# Mutating a minibinder against gamma-glutamylcyclotransferase

An arginine on a loop marks one side of this site on gamma-glutamylcyclotransferase from Pseudomonadota. Nearby helices add more charged side chains and a few small nonpolar ones. The binder is a 63-residue minibinder that meets them with two helices.

Target sequence: MAAGMKWYFAYGSNMDARRLFDDRMKSKGIVWGERIGGRLDGWRLTFDKLVTRAGAPPGAGAGNIVTASGEAVHGTLNLLPPAGFDELDVHEGVAGGHYERRTVPVVRADNGEAVEAIAYVALKVAAGLRPTRAYLACLLAGRDLLPADYWERLGATPTVD

Starting binder: QFTPREYFELSRERFMEKLDRFLNDDGLSPEEREQARDDTLEMGANVFDNFEAAQEDERRRRQ

A model of the two together, with the target as the first chain:
């Protein structure tokens, strides 16, 4: 399974390792590699992805990243086989036009080297959205791999609830 | 990557799995149960989107 492995950069709810691996990968027999911290320079975290599920709180948004000179996004880098990306595509609503794969250069927190990684970037966006507390909690579960000051700023994010 | 038909069928299967977890996993905390409900409903929306995408793809292939 080492052949074809690629880095997945998670900046949103998939920073929660249980959500990503226990809930989605393990049950499908998908074996993953390393999980480390990463930094994407020249982008910023937003919550402008439209949430279309029934019963979503008014104004709820999911995570996204947009280009922003001088800013950075922190997240997790996760080494996955092709089947892992096929599985993520289902959850990210790729066929329905919700997110698309994008290759981005992410700096590994453990050694400072840049790697190519796949991130999911939102296609369905709107202004004025905020995450729910439950959604934000998934990002905060990435604490062990995020810089302390970044994690604290995430915790201060306004929520709809 | 999957075809539109495959996306529909897989999302339907994942919806049923998420629904089962939400309904039957007695070990979920209140926060985990809320997220499981939201995940189920979100996959449900994807199922409908994927069905329509599969129908459109198949219509175009038959023209």
């Amino acid at each position: 399974m080492a052949a074809g492995m690629k880095w997945y950069f998670a900046y949103g709810s998939n920073m929660d390792a249980r959500r990503l691996f226990d809930d989605r990968m393990k049950s499908k027999g998908i074996v993953w590699g390393e999980r480390i911290g990463g930094r994407l320079d020249g982008w910023r975290l937003t919550f402008d992805k439209l949430v279309t599920r029934a019963g979503a709180p008014p104004g709820a948004g999911a995570g996204n990243i947009v280009t922003a000179s001088g800013e950075a996004v922190h997240g997790t880098l996760n080494l996955l086989p092709p089947a892992g990306f096929d599985e993520l595509d289902v959850h990210e609503g790729v066929a329905g036009g919700h997110y698309e794969r994008r290759t981005v250069p992410v700096v590994r927190a453990d050694n400072g080297e840049a790697v190519e990684a796949i991130a999911y970037v939102a296609l369905k966006v709107a202004a004025g959205l905020r995450p729910t507390r439950a959604y934000l909690a998934c990002l905060l579960a990435g604490r062990d791999l995020l810089p302390a000051d970044y994690w604290e700023r995430l915790g201060a994010t306004p929520t709809v609830d | 990557q999957f075809t539109p038909r495959e996306y529909f069928e897989l999302s339907r299967e994942r919806f049923m799995e998420k629904l089962d977890r939400f309904l039957n996993d007695d070990g979920l905390s209140p926060e985990e149960r809320e997220q499981a409900r939201d995940d189920t409903l979100e996959m449900g929306a994807n199922v409908f989107d994927n069905f329509e995408a599969a129908q459109e793809d198949e219509r175009r292939r038959r023209q």

The structures here are computed, as are the binding verdicts drawn from them; nothing is measured. Each step mutates the reference, meaning the best binder so far, beginning with the starting design.

## Step 1: E42→Q

What's the binding verdict on E42→Q?

Prediction: Indifferent, with no real change. On binder helix 2, E42 rests against target R53. Glutamine keeps that contact and adds a hydrogen bond to target T52, but this brings no clear advantage, and the reference stands.

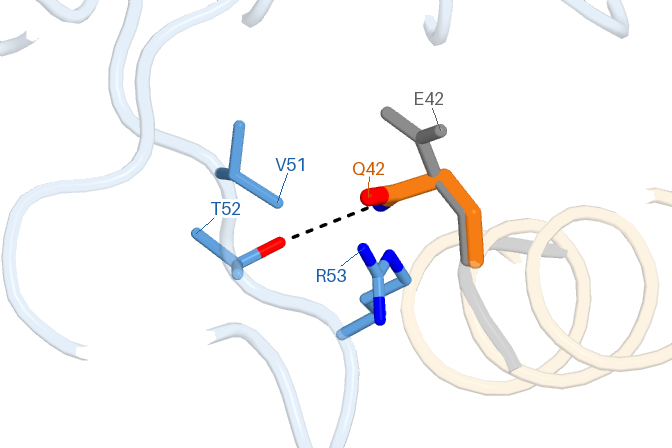
E42→Q beside target V51, T52 and R53, with the old side chain gray, the new one orange and target residues blue. The close-ups each come from a single predicted structure, whose polar contacts are dashed; the text follows the consensus of the predictions, so the two can differ.

## Step 2: N50→Q

After N50→Q, does the binder attach better than before?

Prediction: No, it attaches far less well. N50, on binder helix 2, only grazes target A95 and G96, and the variant cannot be placed reliably. A longer side chain may crowd this spot, though such slight contacts leave the cause unclear.

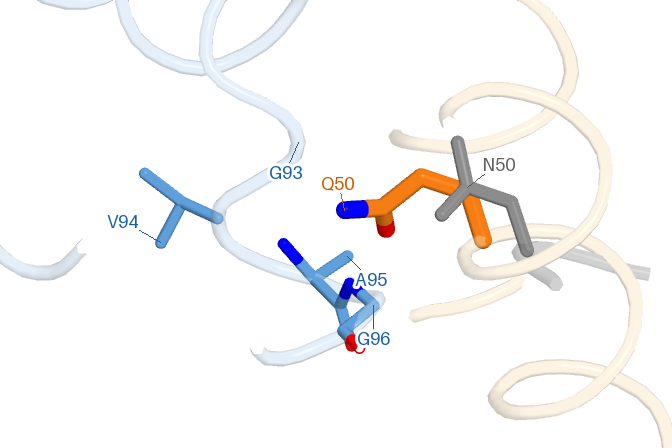
N50→Q overlaid on the reference pose, near target G93, V94, A95 and G96.

## Step 3: L10→F and Q35→E

Do L10→F and Q35→E weaken the interaction?

Prediction: No, it is essentially unaffected, so neither is retained. On binder helix 2, Q35 hardly reaches the target, whereas E35 forms a salt bridge with target R19 and lies against C138. On helix 1, phenylalanine loses most of leucine's contact with target V90. A gain and a loss may cancel.

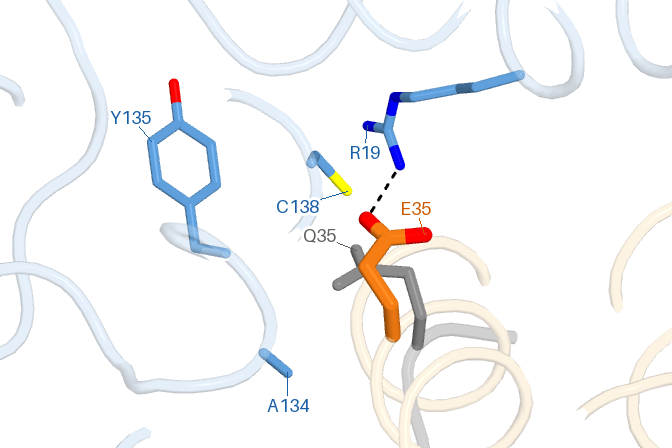
Q35→E with target R19, A134, Y135 and C138.

## Step 4: Q35→F and D39→Y

Would you keep the variant with Q35→F and D39→Y, or drop it?

Prediction: Drop it; binding suffers badly. No dependable pose emerges. Tyrosine removes the charge that pairs binder D39 with target R19, and two aromatic rings on helix 2 may be too bulky here. Either mutation could be responsible.

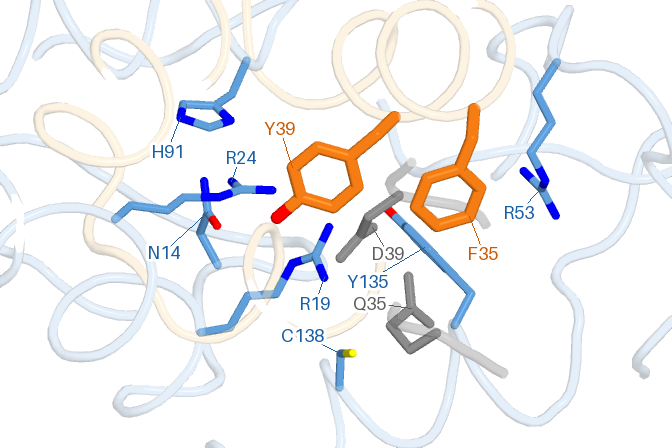
Q35→F and D39→Y overlaid on the reference pose, with target residues including R19, R24 and C138.

## Step 5: Q35→E and A45→S

Do Q35→E and A45→S disrupt association with the target?

Prediction: No, association is promoted, and this becomes the reference. Binder E35 again engages target R19 and C138. Further along helix 2, A45 only brushes the target loop, while serine's hydroxyl allows hydrogen bonds to target T52, including its backbone. Binder D39 also gains a salt bridge with target R24. Comparison with step 3 suggests that serine helps, but neither mutation is tested alone.

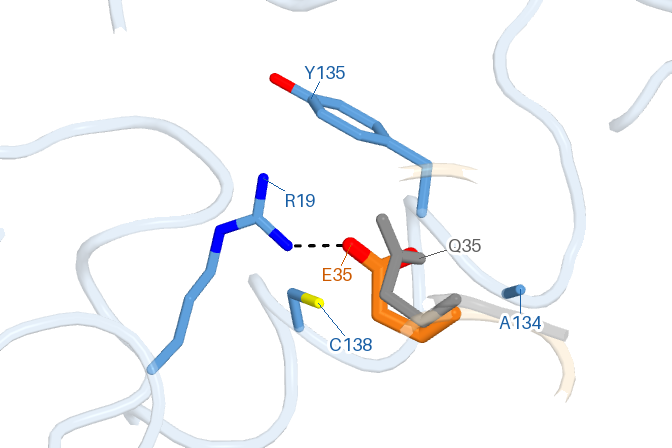
Q35→E among target R19, A134, Y135 and C138.

## Step 6: K18→Q and E34→L

Would K18→Q and E34→L compromise the binder's hold?

Prediction: Yes, probably severely. In the reference, K18 on helix 1 hydrogen-bonds to target H91, and E34 on helix 2 pairs with target R133. The variant has no trustworthy placement, perhaps because both polar links are disturbed.

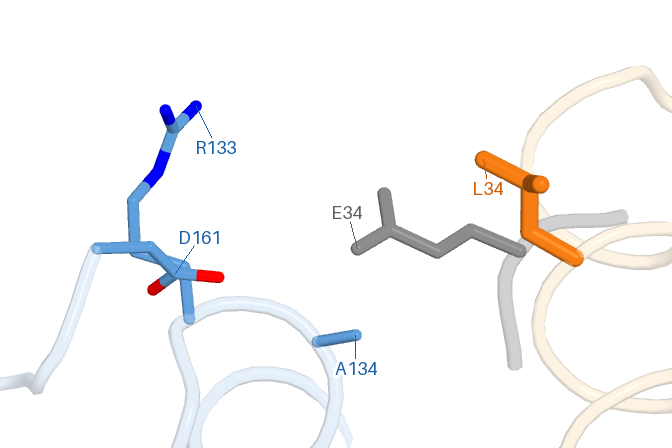
E34→L with target R133, A134 and D161.

## Step 7: R14→K and L28→W

What's the verdict on R14→K with L28→W?

Prediction: Unfavorable, with much weaker binding. R14 on binder helix 1 forms a salt bridge with target E87 and leans on target K28 and H91. Lysine keeps the charge but lacks arginine's broad, flat tip. Tryptophan adds bulk to a binder loop that only skims target R18. Without a reliable pose, either explanation is tentative.

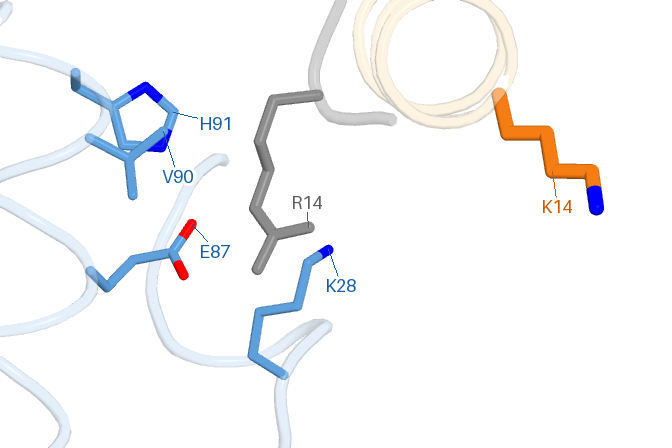
R14→K overlaid on the reference pose, beside target K28, E87, V90 and H91.

## Step 8: Y7→F and D38→A

Does the binder attach better after Y7→F and D38→A?

Prediction: No, far less well, and its position becomes uncertain. Y7 on binder helix 1 hydrogen-bonds to target D89, using a hydroxyl that phenylalanine lacks. D38 on helix 2 pairs with target R53, using a charge that alanine lacks. Both losses plausibly contribute.

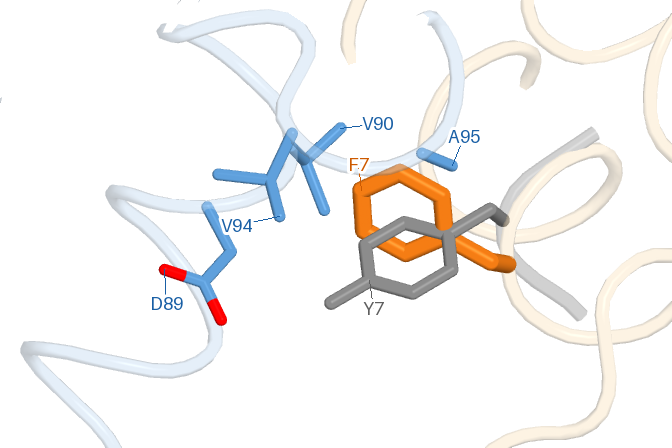
Y7→F overlaid on the reference pose, with target D89, V90, V94 and A95.

## Step 9: E17→K and E31→P

Do E17→K and E31→P weaken the interaction?

Prediction: Yes, they weaken it. Reversing the charge of E17 on binder helix 1 breaks its salt bridge with target K28. Proline makes no lasting target contact and may alter the start of helix 2. Binder Y7 also loses contacts with target D89 and V90, suggesting a wider shift.

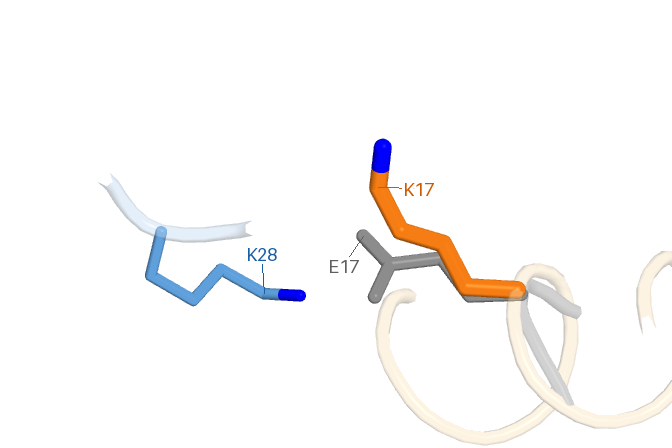
E17→K beside target K28.

## Step 10: E34→R and E42→N

Would you keep or drop the variant with E34→R and E42→N?

Prediction: Drop it; binding suffers greatly. On binder helix 2, R34 loses glutamate's salt bridge with target R133, which probably repels it. The shorter N42 still hydrogen-bonds to target R53 but gives up the salt bridge there and the bond to target T52. New bonds from binder N46 to the target backbone apparently cannot compensate.

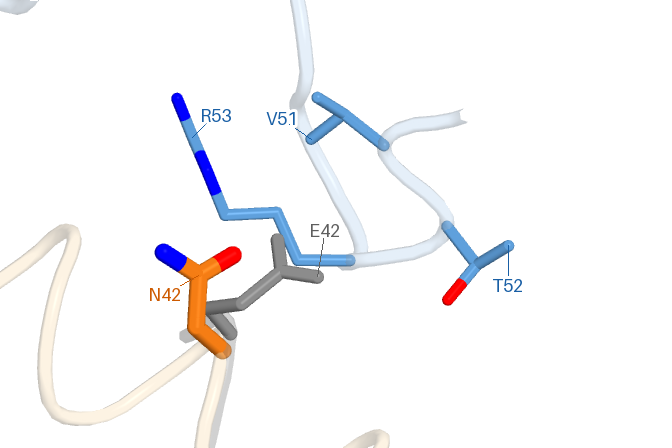
E42→N with target V51, T52 and R53.

## Step 11: D38→Y and E42→R

Do D38→Y and E42→R disrupt association?

Prediction: Yes, severely, leaving no convincing pose. In the reference, both of these helix 2 acids form salt bridges with target R53. Replacing them with a ring and a positive charge probably turns attraction into repulsion.

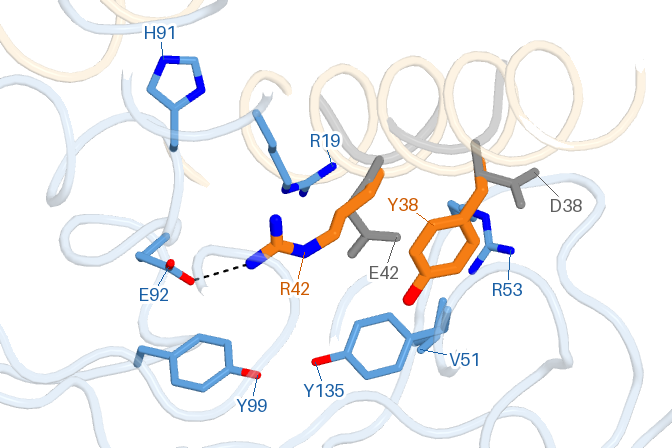
D38→Y and E42→R with target residues including R19, V51, R53 and H91.

## Step 12: E31→L and E42→Q

Would E31→L and E42→Q compromise the hold?

Prediction: Unlikely; the hold probably tightens, and both enter the reference. Early in binder helix 2, E31 scarcely meets target R133, A134 and A137. Leucine settles against all three, a sensible match for alanine methyl groups. Binder Q42 trades the salt bridge with target R53 for an added backbone hydrogen bond to target T52. Step 1 hints that leucine matters more, but that comparison involves a different reference.

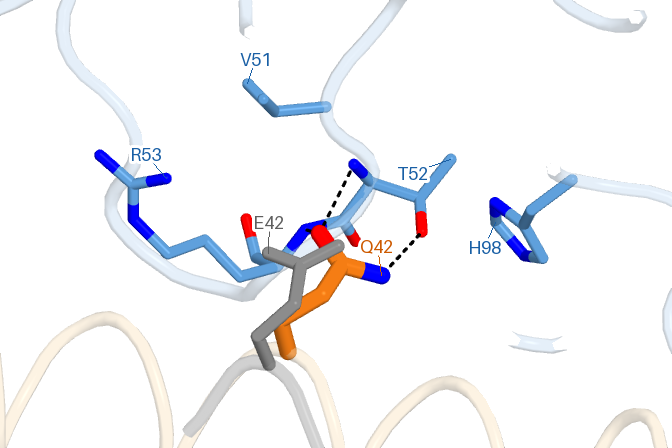
E42→Q with target V51, T52, R53 and H98.

## Step 13: R14→Q and D38→F

What's the binding verdict on R14→Q and D38→F?

Prediction: Unfavorable, with far weaker binding. Each binder helix loses a charged partner for the target: R14 for target E87, and D38 for target R53. That may explain why no clear pose emerges, though the effects cannot be separated.

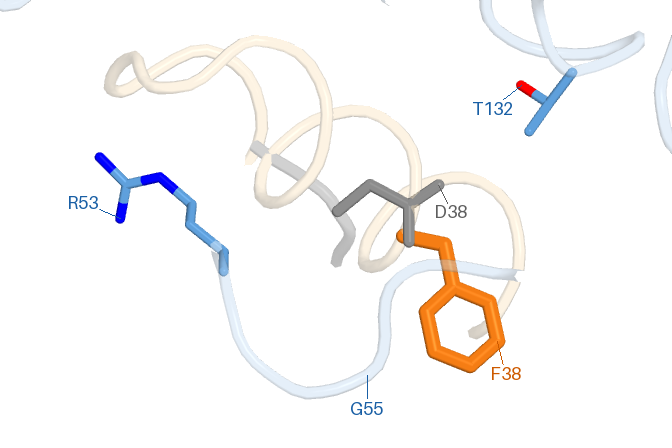
D38→F with target R53, G55 and T132.

## Step 14: K18→L and Q42→E

After K18→L and Q42→E, does the binder attach better?

Prediction: No, much less well. Leucine cannot reproduce binder K18's hydrogen bond to target H91. Binder E42 still touches target R53 but lacks glutamine's hydrogen bonds to that loop. Since earlier references tolerate E42, losing lysine seems the likelier cause.

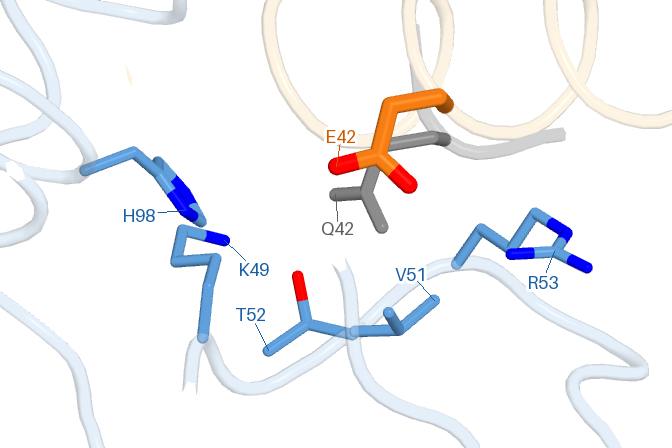
Q42→E with target K49, V51, T52, R53 and H98.

## Step 15: A53→V

Does A53→V weaken the interaction?

Prediction: No, the interaction tightens, and valine joins the reference. At this position late in binder helix 2, alanine and the larger valine both only graze target A95. The contacts do not explain the gain.

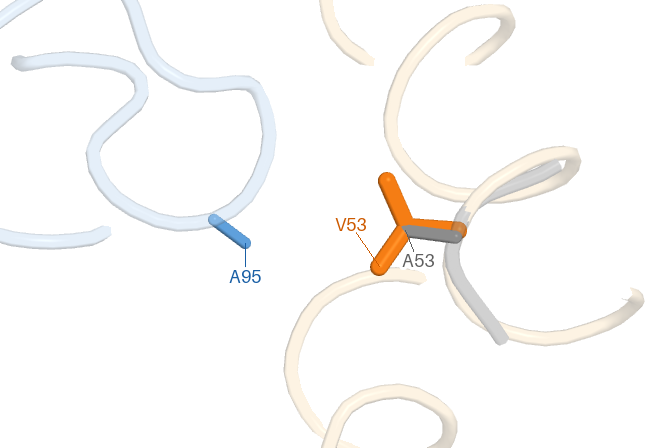
Binder A53→V beside target A95.

## Step 16: K18→I and E32→K

Would you keep the variant with K18→I and E32→K?

Prediction: Drop it; binding suffers heavily, and no reliable pose remains. Isoleucine cannot supply binder K18's hydrogen bond to target H91. On helix 2, lysine replaces the acid paired with target R18, probably setting like charges against each other.

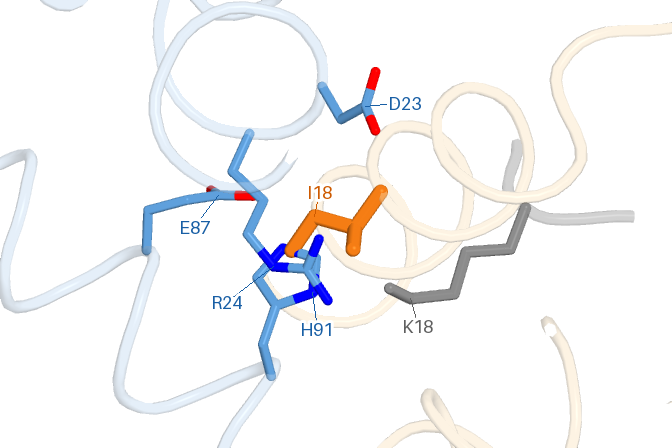
K18→I overlaid on the reference pose, with target D23, R24, E87 and H91.

## The resulting binder

The best design carries E31→L, Q35→E, E42→Q, A45→S and A53→V. It has a confidently modelled interface and is predicted to bind far better than the starting design.

Final binder: QFTPREYFELSRERFMEKLDRFLNDDGLSPLEREEARDDTLQMGSNVFDNFEVAQEDERRRRQ

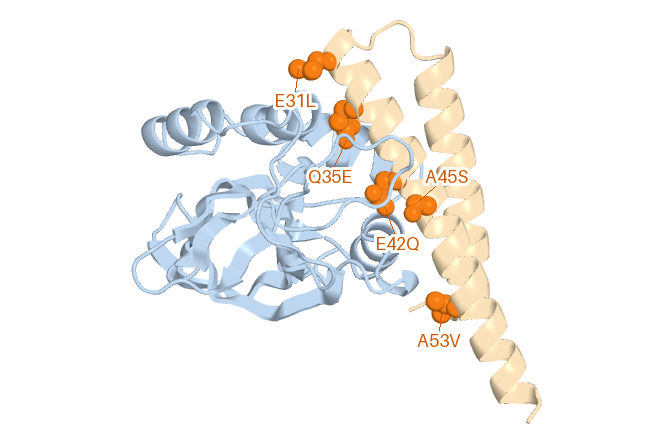
The final complex, with the target pale blue, the binder pale orange and side chains that differ from the start as orange spheres.

## What this target wants

The predictions favor acids on binder helix 2 facing the target's arginines: E32 for R18, E35 and D39 for R19, D39 also for R24, and D38 for R53. They also favor hydrogen-bonding side chains, binder Q42 and S45, along the target's T52–R53 loop. Leucine at binder position 31 suits target A134 and A137, while valine at binder position 53 helps for unclear reasons.

On helix 1, the favored designs keep Y7 against target D89 and V90, R14 with target E87, E17 with target K28, and K18 with target H91. Binder F2, L10 and M43 add nonpolar cover for target V90.

The predictions argue against reversing paired charges, replacing binder D38 or D39 with aromatic rings, removing binder R14 or K18, and lengthening binder N50 to glutamine. Only the last of these warnings rests on a single mutation; the others come from pairs, so they say less about any one position.